# Mutating a nanobody against Replication factor A protein 3

The target was Replication factor A protein 3 from Agaricomycetes, or possibly one domain of it. The binding site lay mostly on its strands.

Target sequence: MSDNLSTRVNSHRLPNFIGRVVRLVGKTLKIEGKIATLEASDQGQVKVVLPEGQSLKGTFNEILGRVIDDTTIELMVGIDLGSNLDMQLVDDMVELTFKRRFKNMFS

Starting nanobody (VHH): QVQLQESGGGLVQAGGSLRLSCAASGSISSNNSMGWYRQAPGKQREFVAISFPEINNVAGSVKGRFTISRDNAKNTVYLQMNSLEPEDTAVYYCNVLYKFREYWGQGTQVTVSA

The two are predicted to dock like this:
Amino acid sequence: MSDNLSTRVNSHRLPNFIGRVVRLVGKTLKIEGKIATLEASDQGQVKVVLPEGQSLKGTFNEILGRVIDDTTIELMVGIDLGSNLDMQLVDDMVELTFKRRFKNMFS
Amino acid sequence: QVQLQESGGGLVQAGGSLRLSCAASGSISSNNSMGWYRQAPGKQREFVAISFPEINNVAGSVKGRFTISRDNAKNTVYLQMNSLEPEDTAVYYCNVLYKFREYWGQGTQVTVSA
């Protein structure tokens, strides 16, 4: 299993992943200093800590990063997803992935 | 580029305490996460604790027993392990996330006897 297969999450699942590297799609709401506030696909807010010299370019971004608390991700990579994204579809795909993990765990 | 040196492991009786240290050297700044992971024989490596400036967290299984702390001037992270149980026996690894990369130490053995 490679790092490019990191678990995709939304905001309410972050507490289950503290210490782990995840993928999260969000809409950038504001950037204050080195903290970007994003709205995740389930509409919760997530703080993304930007390393020195890093910025989020898009309106919508995919974040690869380490979860450091219930609502905070330390950025590793940001991918610009443009200005028009169906966040309900994104959230449906995230939740489908978790349903598949549940099914495999009990089979 | 980043080198990690763990220390402080050893053999201890159940109920005892140990303090692990991990010093980071090389090209590193203090604005990053440092953490502890552990691997018992036959098990996958698991999260134990993470420290980022102003944020500290530990795994639920060690909450109330383990405390993580950090000395940014020395780029060193500490894991204070109290009320140790035999189930805490593992190799403990230091981890740093810095500029898109994870760095791992060599590990330090912690053995807790009944």

The site combined the target's charged R66 and E74 with hydrophobic I18, V49, I68 and M76. Numbering is sequential along each chain, not an antibody scheme, and residues belong to the binder unless assigned to the target. All structures and binding effects came from computation, not measurement. Each trial mutated the template, meaning the best design so far.

## Trial 1: N to Y at position 32, I to F at 50, I to V at 55, E to R at 102

N32 grazed target E74, I55 contacted target I68 and D69, and I50 lay against target R66, with which E102 formed a salt bridge. The variant was far inferior by the score. It had no reliable placement, perhaps partly because arginine repelled target R66.

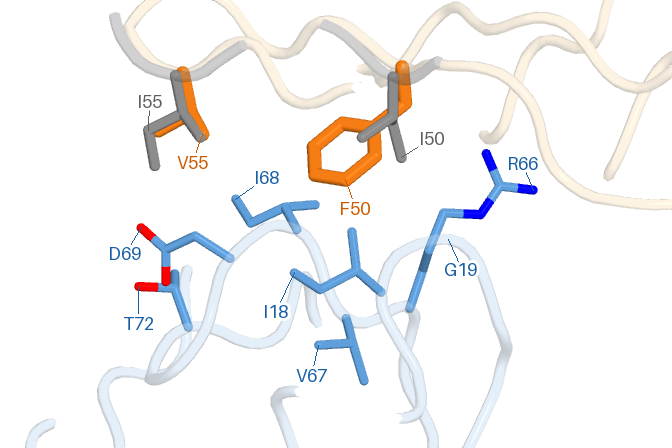
I to F at 50 and I to V at 55 are overlaid on the template (old gray, new orange) near target R66 and I68 (blue). Only one of the repeated predictions is pictured each time, with dashes for its possible hydrogen bonds; the text counts only contacts that most of the models share.

## Trial 2: I to L at position 50, F to R at 52, L to D at 97, F to Y at 100

These hydrophobic residues together covered target V49, R66, I68, E74 and M76. Replacing them was predicted to diminish binding greatly. No convincing complex emerged, plausibly because burying new charges is costly.

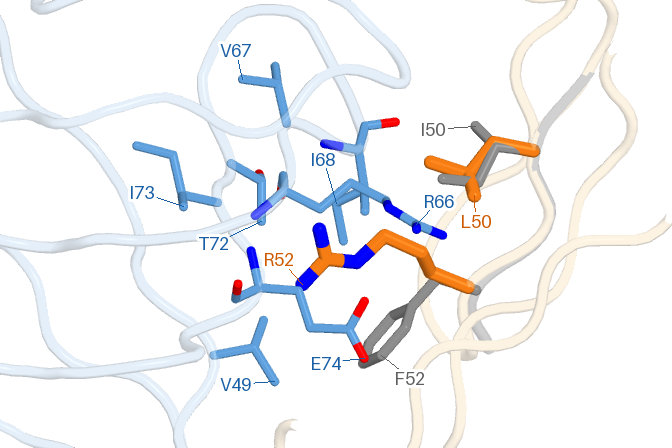
F to R at 52 and I to L at 50 are overlaid near target V49 and R66.

## Trial 3: N to K at position 32, S to D at 33, I to D at 50, I to P at 55

S33 hydrogen-bonded to target R66 and E74, while the isoleucines contacted target R66, I68 and D69. This set underperformed badly in silico. Its geometry was uncertain, but D33 may have repelled target E74.

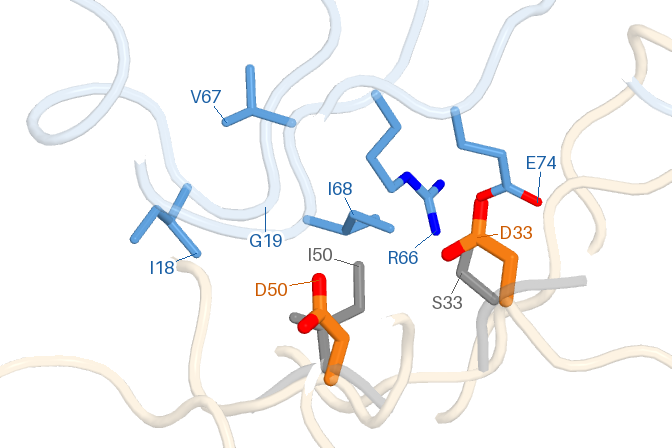
S to D at 33 and I to D at 50 are overlaid near target R66 and E74.

## Trial 4: N to D at position 32, I to A at 55

N32 skimmed target E74, and I55 rested on target I68 and D69. The pair was computed to be highly unfavorable. Contacts were unresolved, though alanine may have sacrificed useful packing.

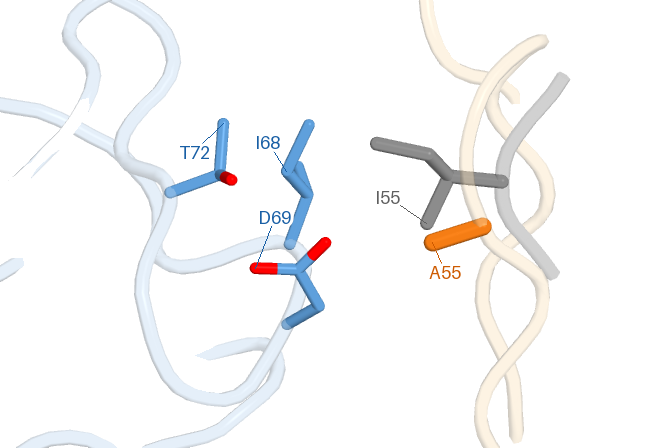
I to A at 55 appears beside target I68 and D69.

## Trial 5: S to L at position 33, I to E at 50, N to R at 57, N to Y at 95

S33, I50 and N95 engaged target R66, while N57 hydrogen-bonded to the backbone of target I68. The variant was predicted to bind far more weakly. It lacked a dependable pose, possibly because larger side chains disrupted close hydrogen bonds.

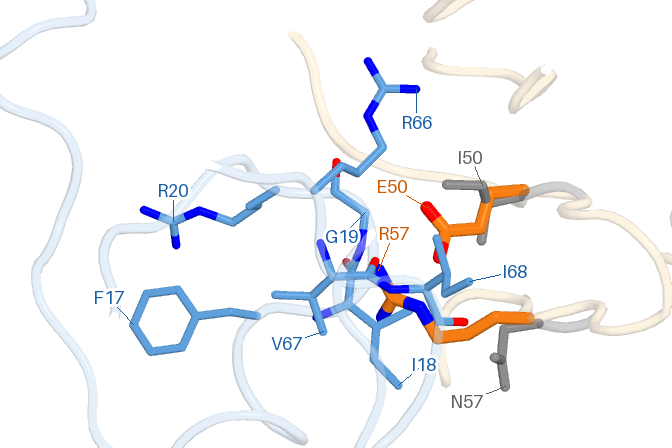
N to R at 57 and I to E at 50 are overlaid near target I18 and R66.

## Trial 6: S to Y at position 33, F to L at 52, N to D at 57, L to Y at 97

S33, F52 and L97 surrounded target E74, and N57 touched target I18 and I68. By the score, the result was greatly inferior. Its placement was unclear, and the tyrosines may have crowded the interface.

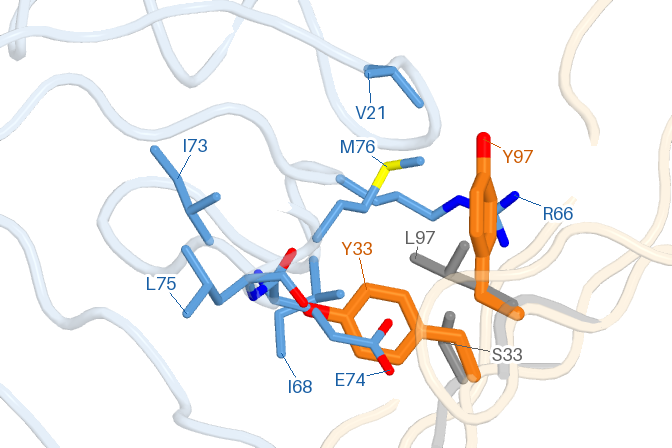
S to Y at 33 and L to Y at 97 are overlaid near target R66 and E74.

## Trial 7: I to V at positions 50 and 55, F to W at 52, F to Y at 100

The three CDR2 residues spanned target V49, R66, I68, D69 and E74, while F100 met target M76. The mutations were predicted to diminish binding sharply. No trustworthy pose remained despite similar chemistry, suggesting that shape mattered.

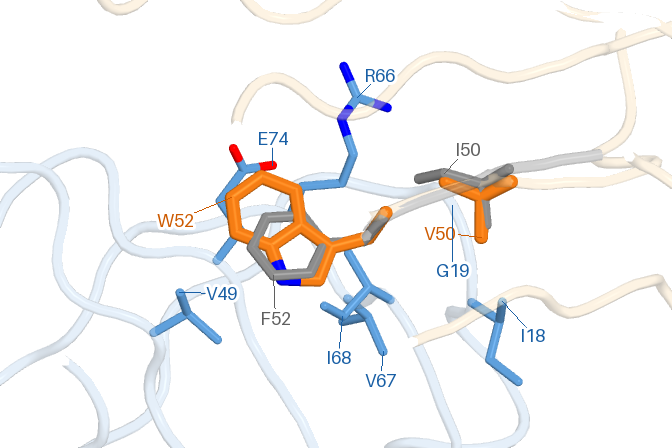
F to W at 52 and I to V at 50 appear beside target V49 and R66.

## Trial 8: N to K at position 56, F to A at 100

N56 in CDR2 had no steady contact, and F100 in CDR3 leaned on target M76. The variant outperformed the template in silico and replaced it. A100 still reached target M76, K56 remained unengaged, and framework Y37 gained packing against target G19. The aromatic ring seemed dispensable, although neither mutation was tested alone.

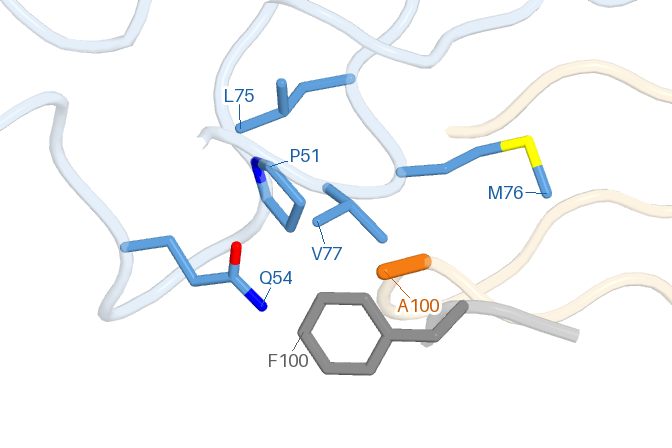
F to A at 100 appears beside target M76.

## Trial 9: I to A at position 50, A to P at 100

I50 abutted target R66, and A100 touched target M76. Binding was predicted to be much weaker. No reliable complex resulted; alanine might have left a gap, or proline might have distorted CDR3.

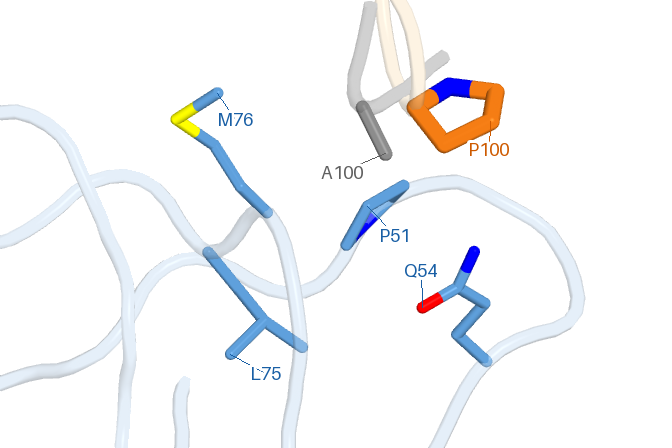
A to P at 100 is overlaid near target M76.

## Trial 10: S to F at position 33, I to H at 55

S33 bonded to target R66 and E74, and I55 covered target I68 and D69. These mutations were computed to be strongly unfavorable. The pose was uncertain, but bulky phenylalanine lacks serine's hydroxyl, which probably contributed.

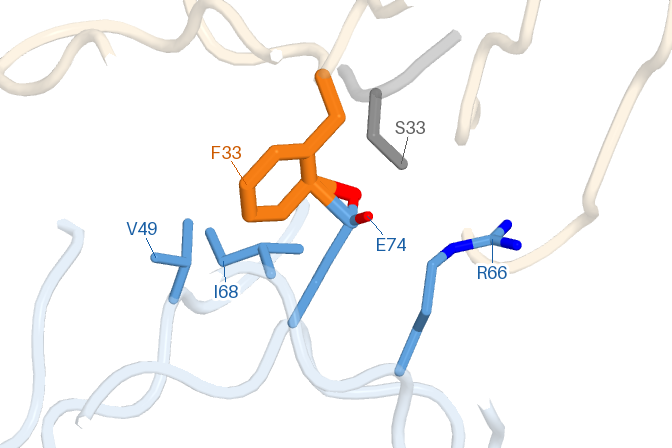
S to F at 33 appears beside target R66 and E74.

## Trial 11: I to D at position 50, N to S at 95, L to R at 97, A to M at 100

I50, N95 and L97 converged on target R66, while A100 met target M76. In silico, the variant underperformed severely. Its contacts could not be established, but charges likely made poor substitutes for the nonpolar packing around that arginine.

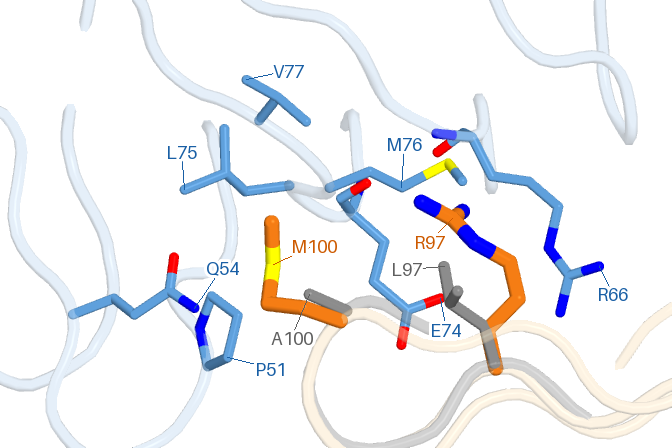
A to M at 100 and L to R at 97 are overlaid near target R66 and M76.

## Trial 12: N to S at position 57, E to V at 102

N57 touched target I18 and bonded to the backbone of target I68; E102 paired with target R66. The mutations were predicted to boost binding and entered the template. S57 kept the hydrogen bond but lost the packing, V102 only brushed target R66, and I55 gained contact with target T72. The salt bridge was apparently unnecessary, though these contacts did not clearly explain the gain.

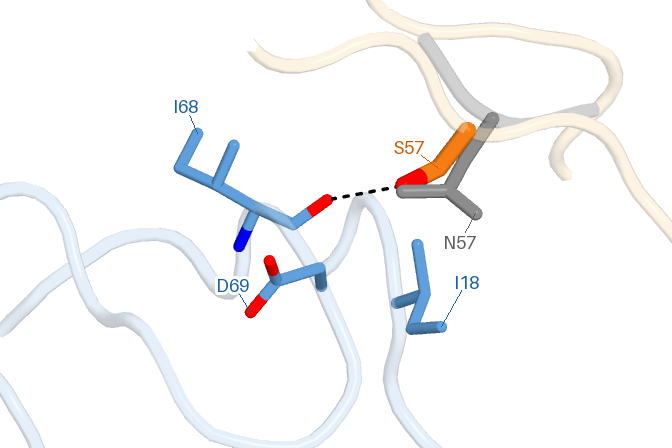
N to S at 57 appears beside target I18 and I68.

## Trial 13: N to S at position 31, P to M at 53, V to Y at 58, K to N at 99

N31 in CDR1 grazed target E74, and the others had no steady partners. Superior by the score, this variant became the template. S31 hydrogen-bonded to target K34 and M53 packed against it, while Y58 and N99 stayed unengaged. Lysine offers both a charged tip and a hydrocarbon stem, so this pairing plausibly helped, although no mutation was isolated.

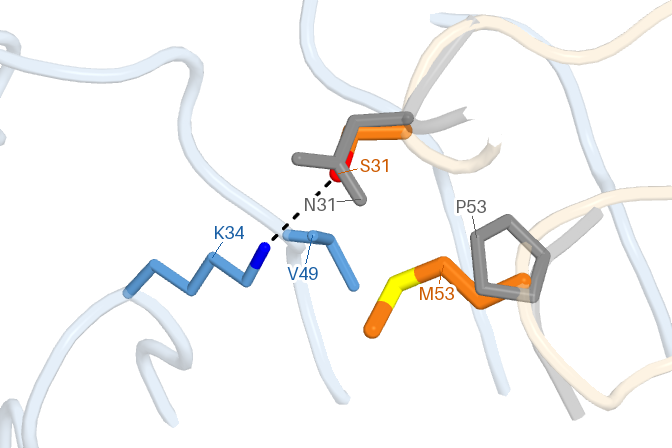
N to S at 31 and P to M at 53 appear beside target K34 and V49.

## Trial 14: N to Q at position 32, V to P at 96

N32 and V96 made glancing contact with target E74 and R66, respectively. The variant was predicted to bind much more weakly. Both light contacts persisted and N95 gained a backbone hydrogen bond to target R66, but S31 lost its bond to target K34. These shifts scarcely explained so large a drop; proline may have strained CDR3.

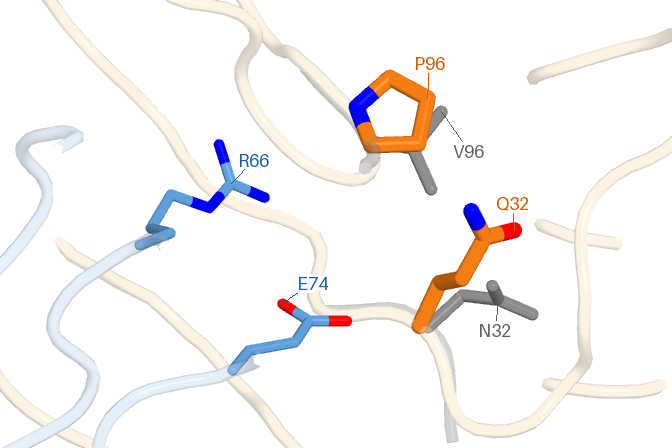
N to Q at 32 and V to P at 96 appear beside target R66 and E74.

## Trial 15: M to R at position 53, R to S at 101

M53 lay against target K34, and R101 skimmed target M76. The result was roughly level by the score, so the template stayed. S101 kept the light contact, R53 placed positive charge near target K34, and S31 lost its bond there. Those lysine contacts may therefore have been modest contributors, unless S101 compensated.

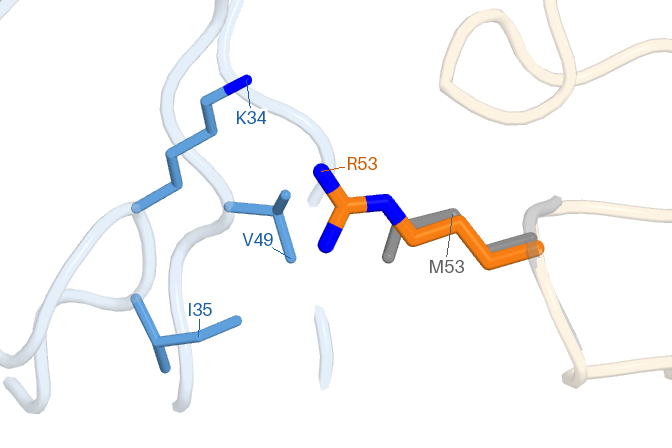
M to R at 53 appears beside target K34.

## Trial 16: S to G at position 31, L to F at 97

S31 bonded to target K34, while L97 nestled against target R66, E74 and M76. The pair was computed to be unfavorable. G31 lost the bond and merely grazed target E74, F97 traded target R66 for target L75, and A100 lost its packing. Either the missing hydroxyl or the bulkier ring could have been responsible.

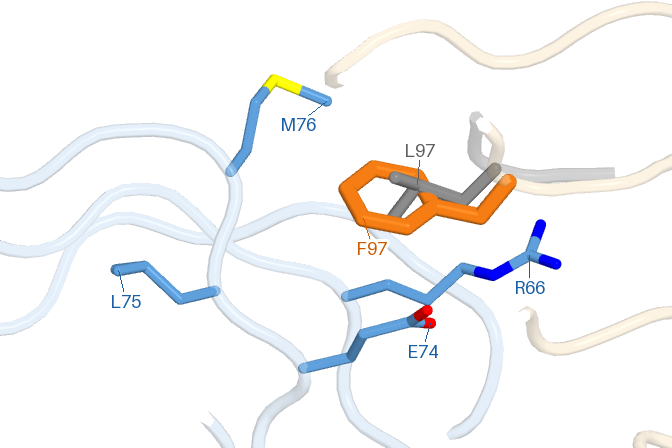
L to F at 97 appears beside target R66, L75 and M76.

## Trial 17: I to Y at position 50, F to M at 52, N to R at 95, L to H at 97

I50, N95 and L97 contacted target R66, while F52 covered target V49, I68 and E74. The score rated this variant far inferior. It had no credible placement, perhaps because R95 and Y50 crowded target R66.

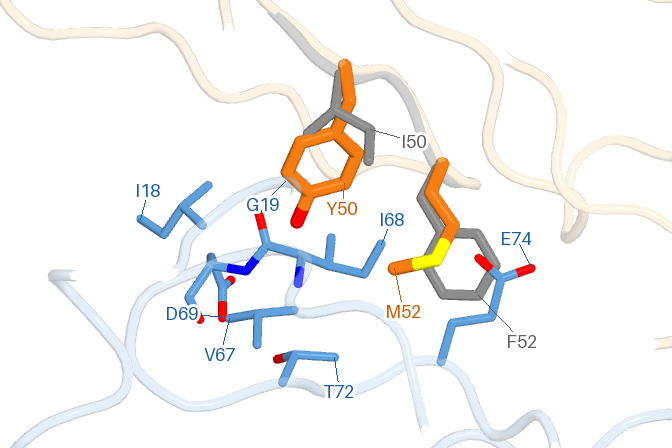
F to M at 52 and I to Y at 50 are overlaid near target I68 and E74.

## Trial 18: S to M at position 57, L to P at 97

S57 bonded to the backbone of target I68, and L97 spanned target R66, E74 and M76. Predicted binding diminished steeply. The complex was unresolved, but methionine probably forfeited the hydrogen bond, and proline may have bent CDR3.

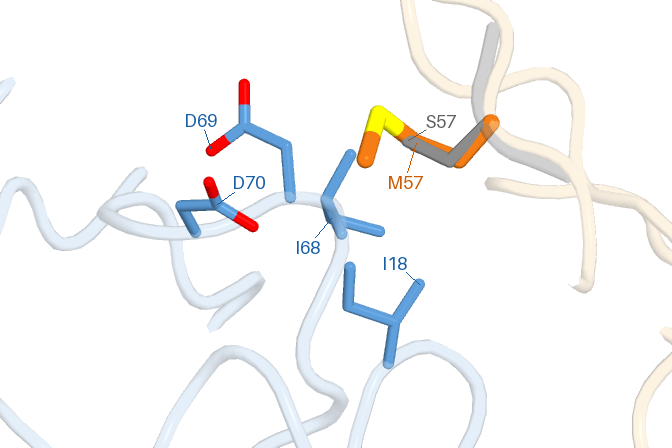
S to M at 57 is overlaid near target I18 and I68.

## The final design and what the target wants

The best design came from trial 13 and also carried the mutations of trials 8 and 12. It was predicted to bind far more tightly than the start, with a confidently modelled interface.

Final sequence: QVQLQESGGGLVQAGGSLRLSCAASGSISSSNSMGWYRQAPGKQREFVAISFMEIKSYAGSVKGRFTISRDNAKNTVYLQMNSLEPEDTAVYYCNVLYNARVYWGQGTQVTVSA

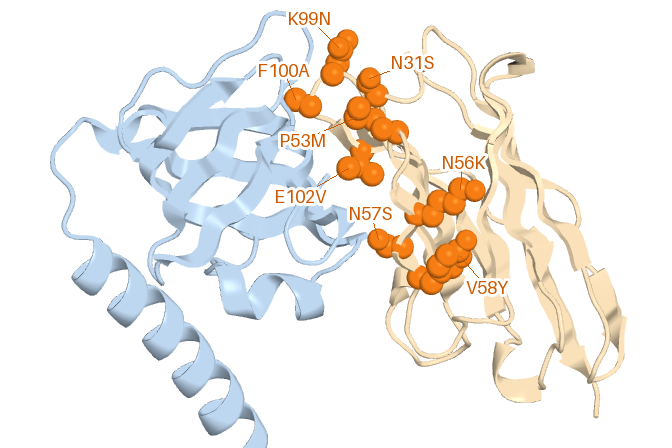
The final complex shows the target in pale blue, the binder in pale orange and the mutated side chains as orange spheres.

The predictions favored a polar center: small S33 hydrogen-bonding to target R66 and E74, with Y37 and N95 also bonding to that arginine. Around it they favored closely fitted hydrophobic side chains, with F47 on target I18, I50 on target R66, F52 and I55 on target I68, and L97 reaching target M76.

At the edges, serine at 57 sufficed for bonding to the target's backbone, and alanine at 100 for packing. S31 and M53 suited target K34, though their contacts seemed less essential.

The predictions argued against bulk or charge at 33, charges or altered shapes at 50, 52, 55 and 97, replacing N32, and prolines in CDR3. Because mutations always came in groups, these cautions reflect recurring patterns rather than isolated effects.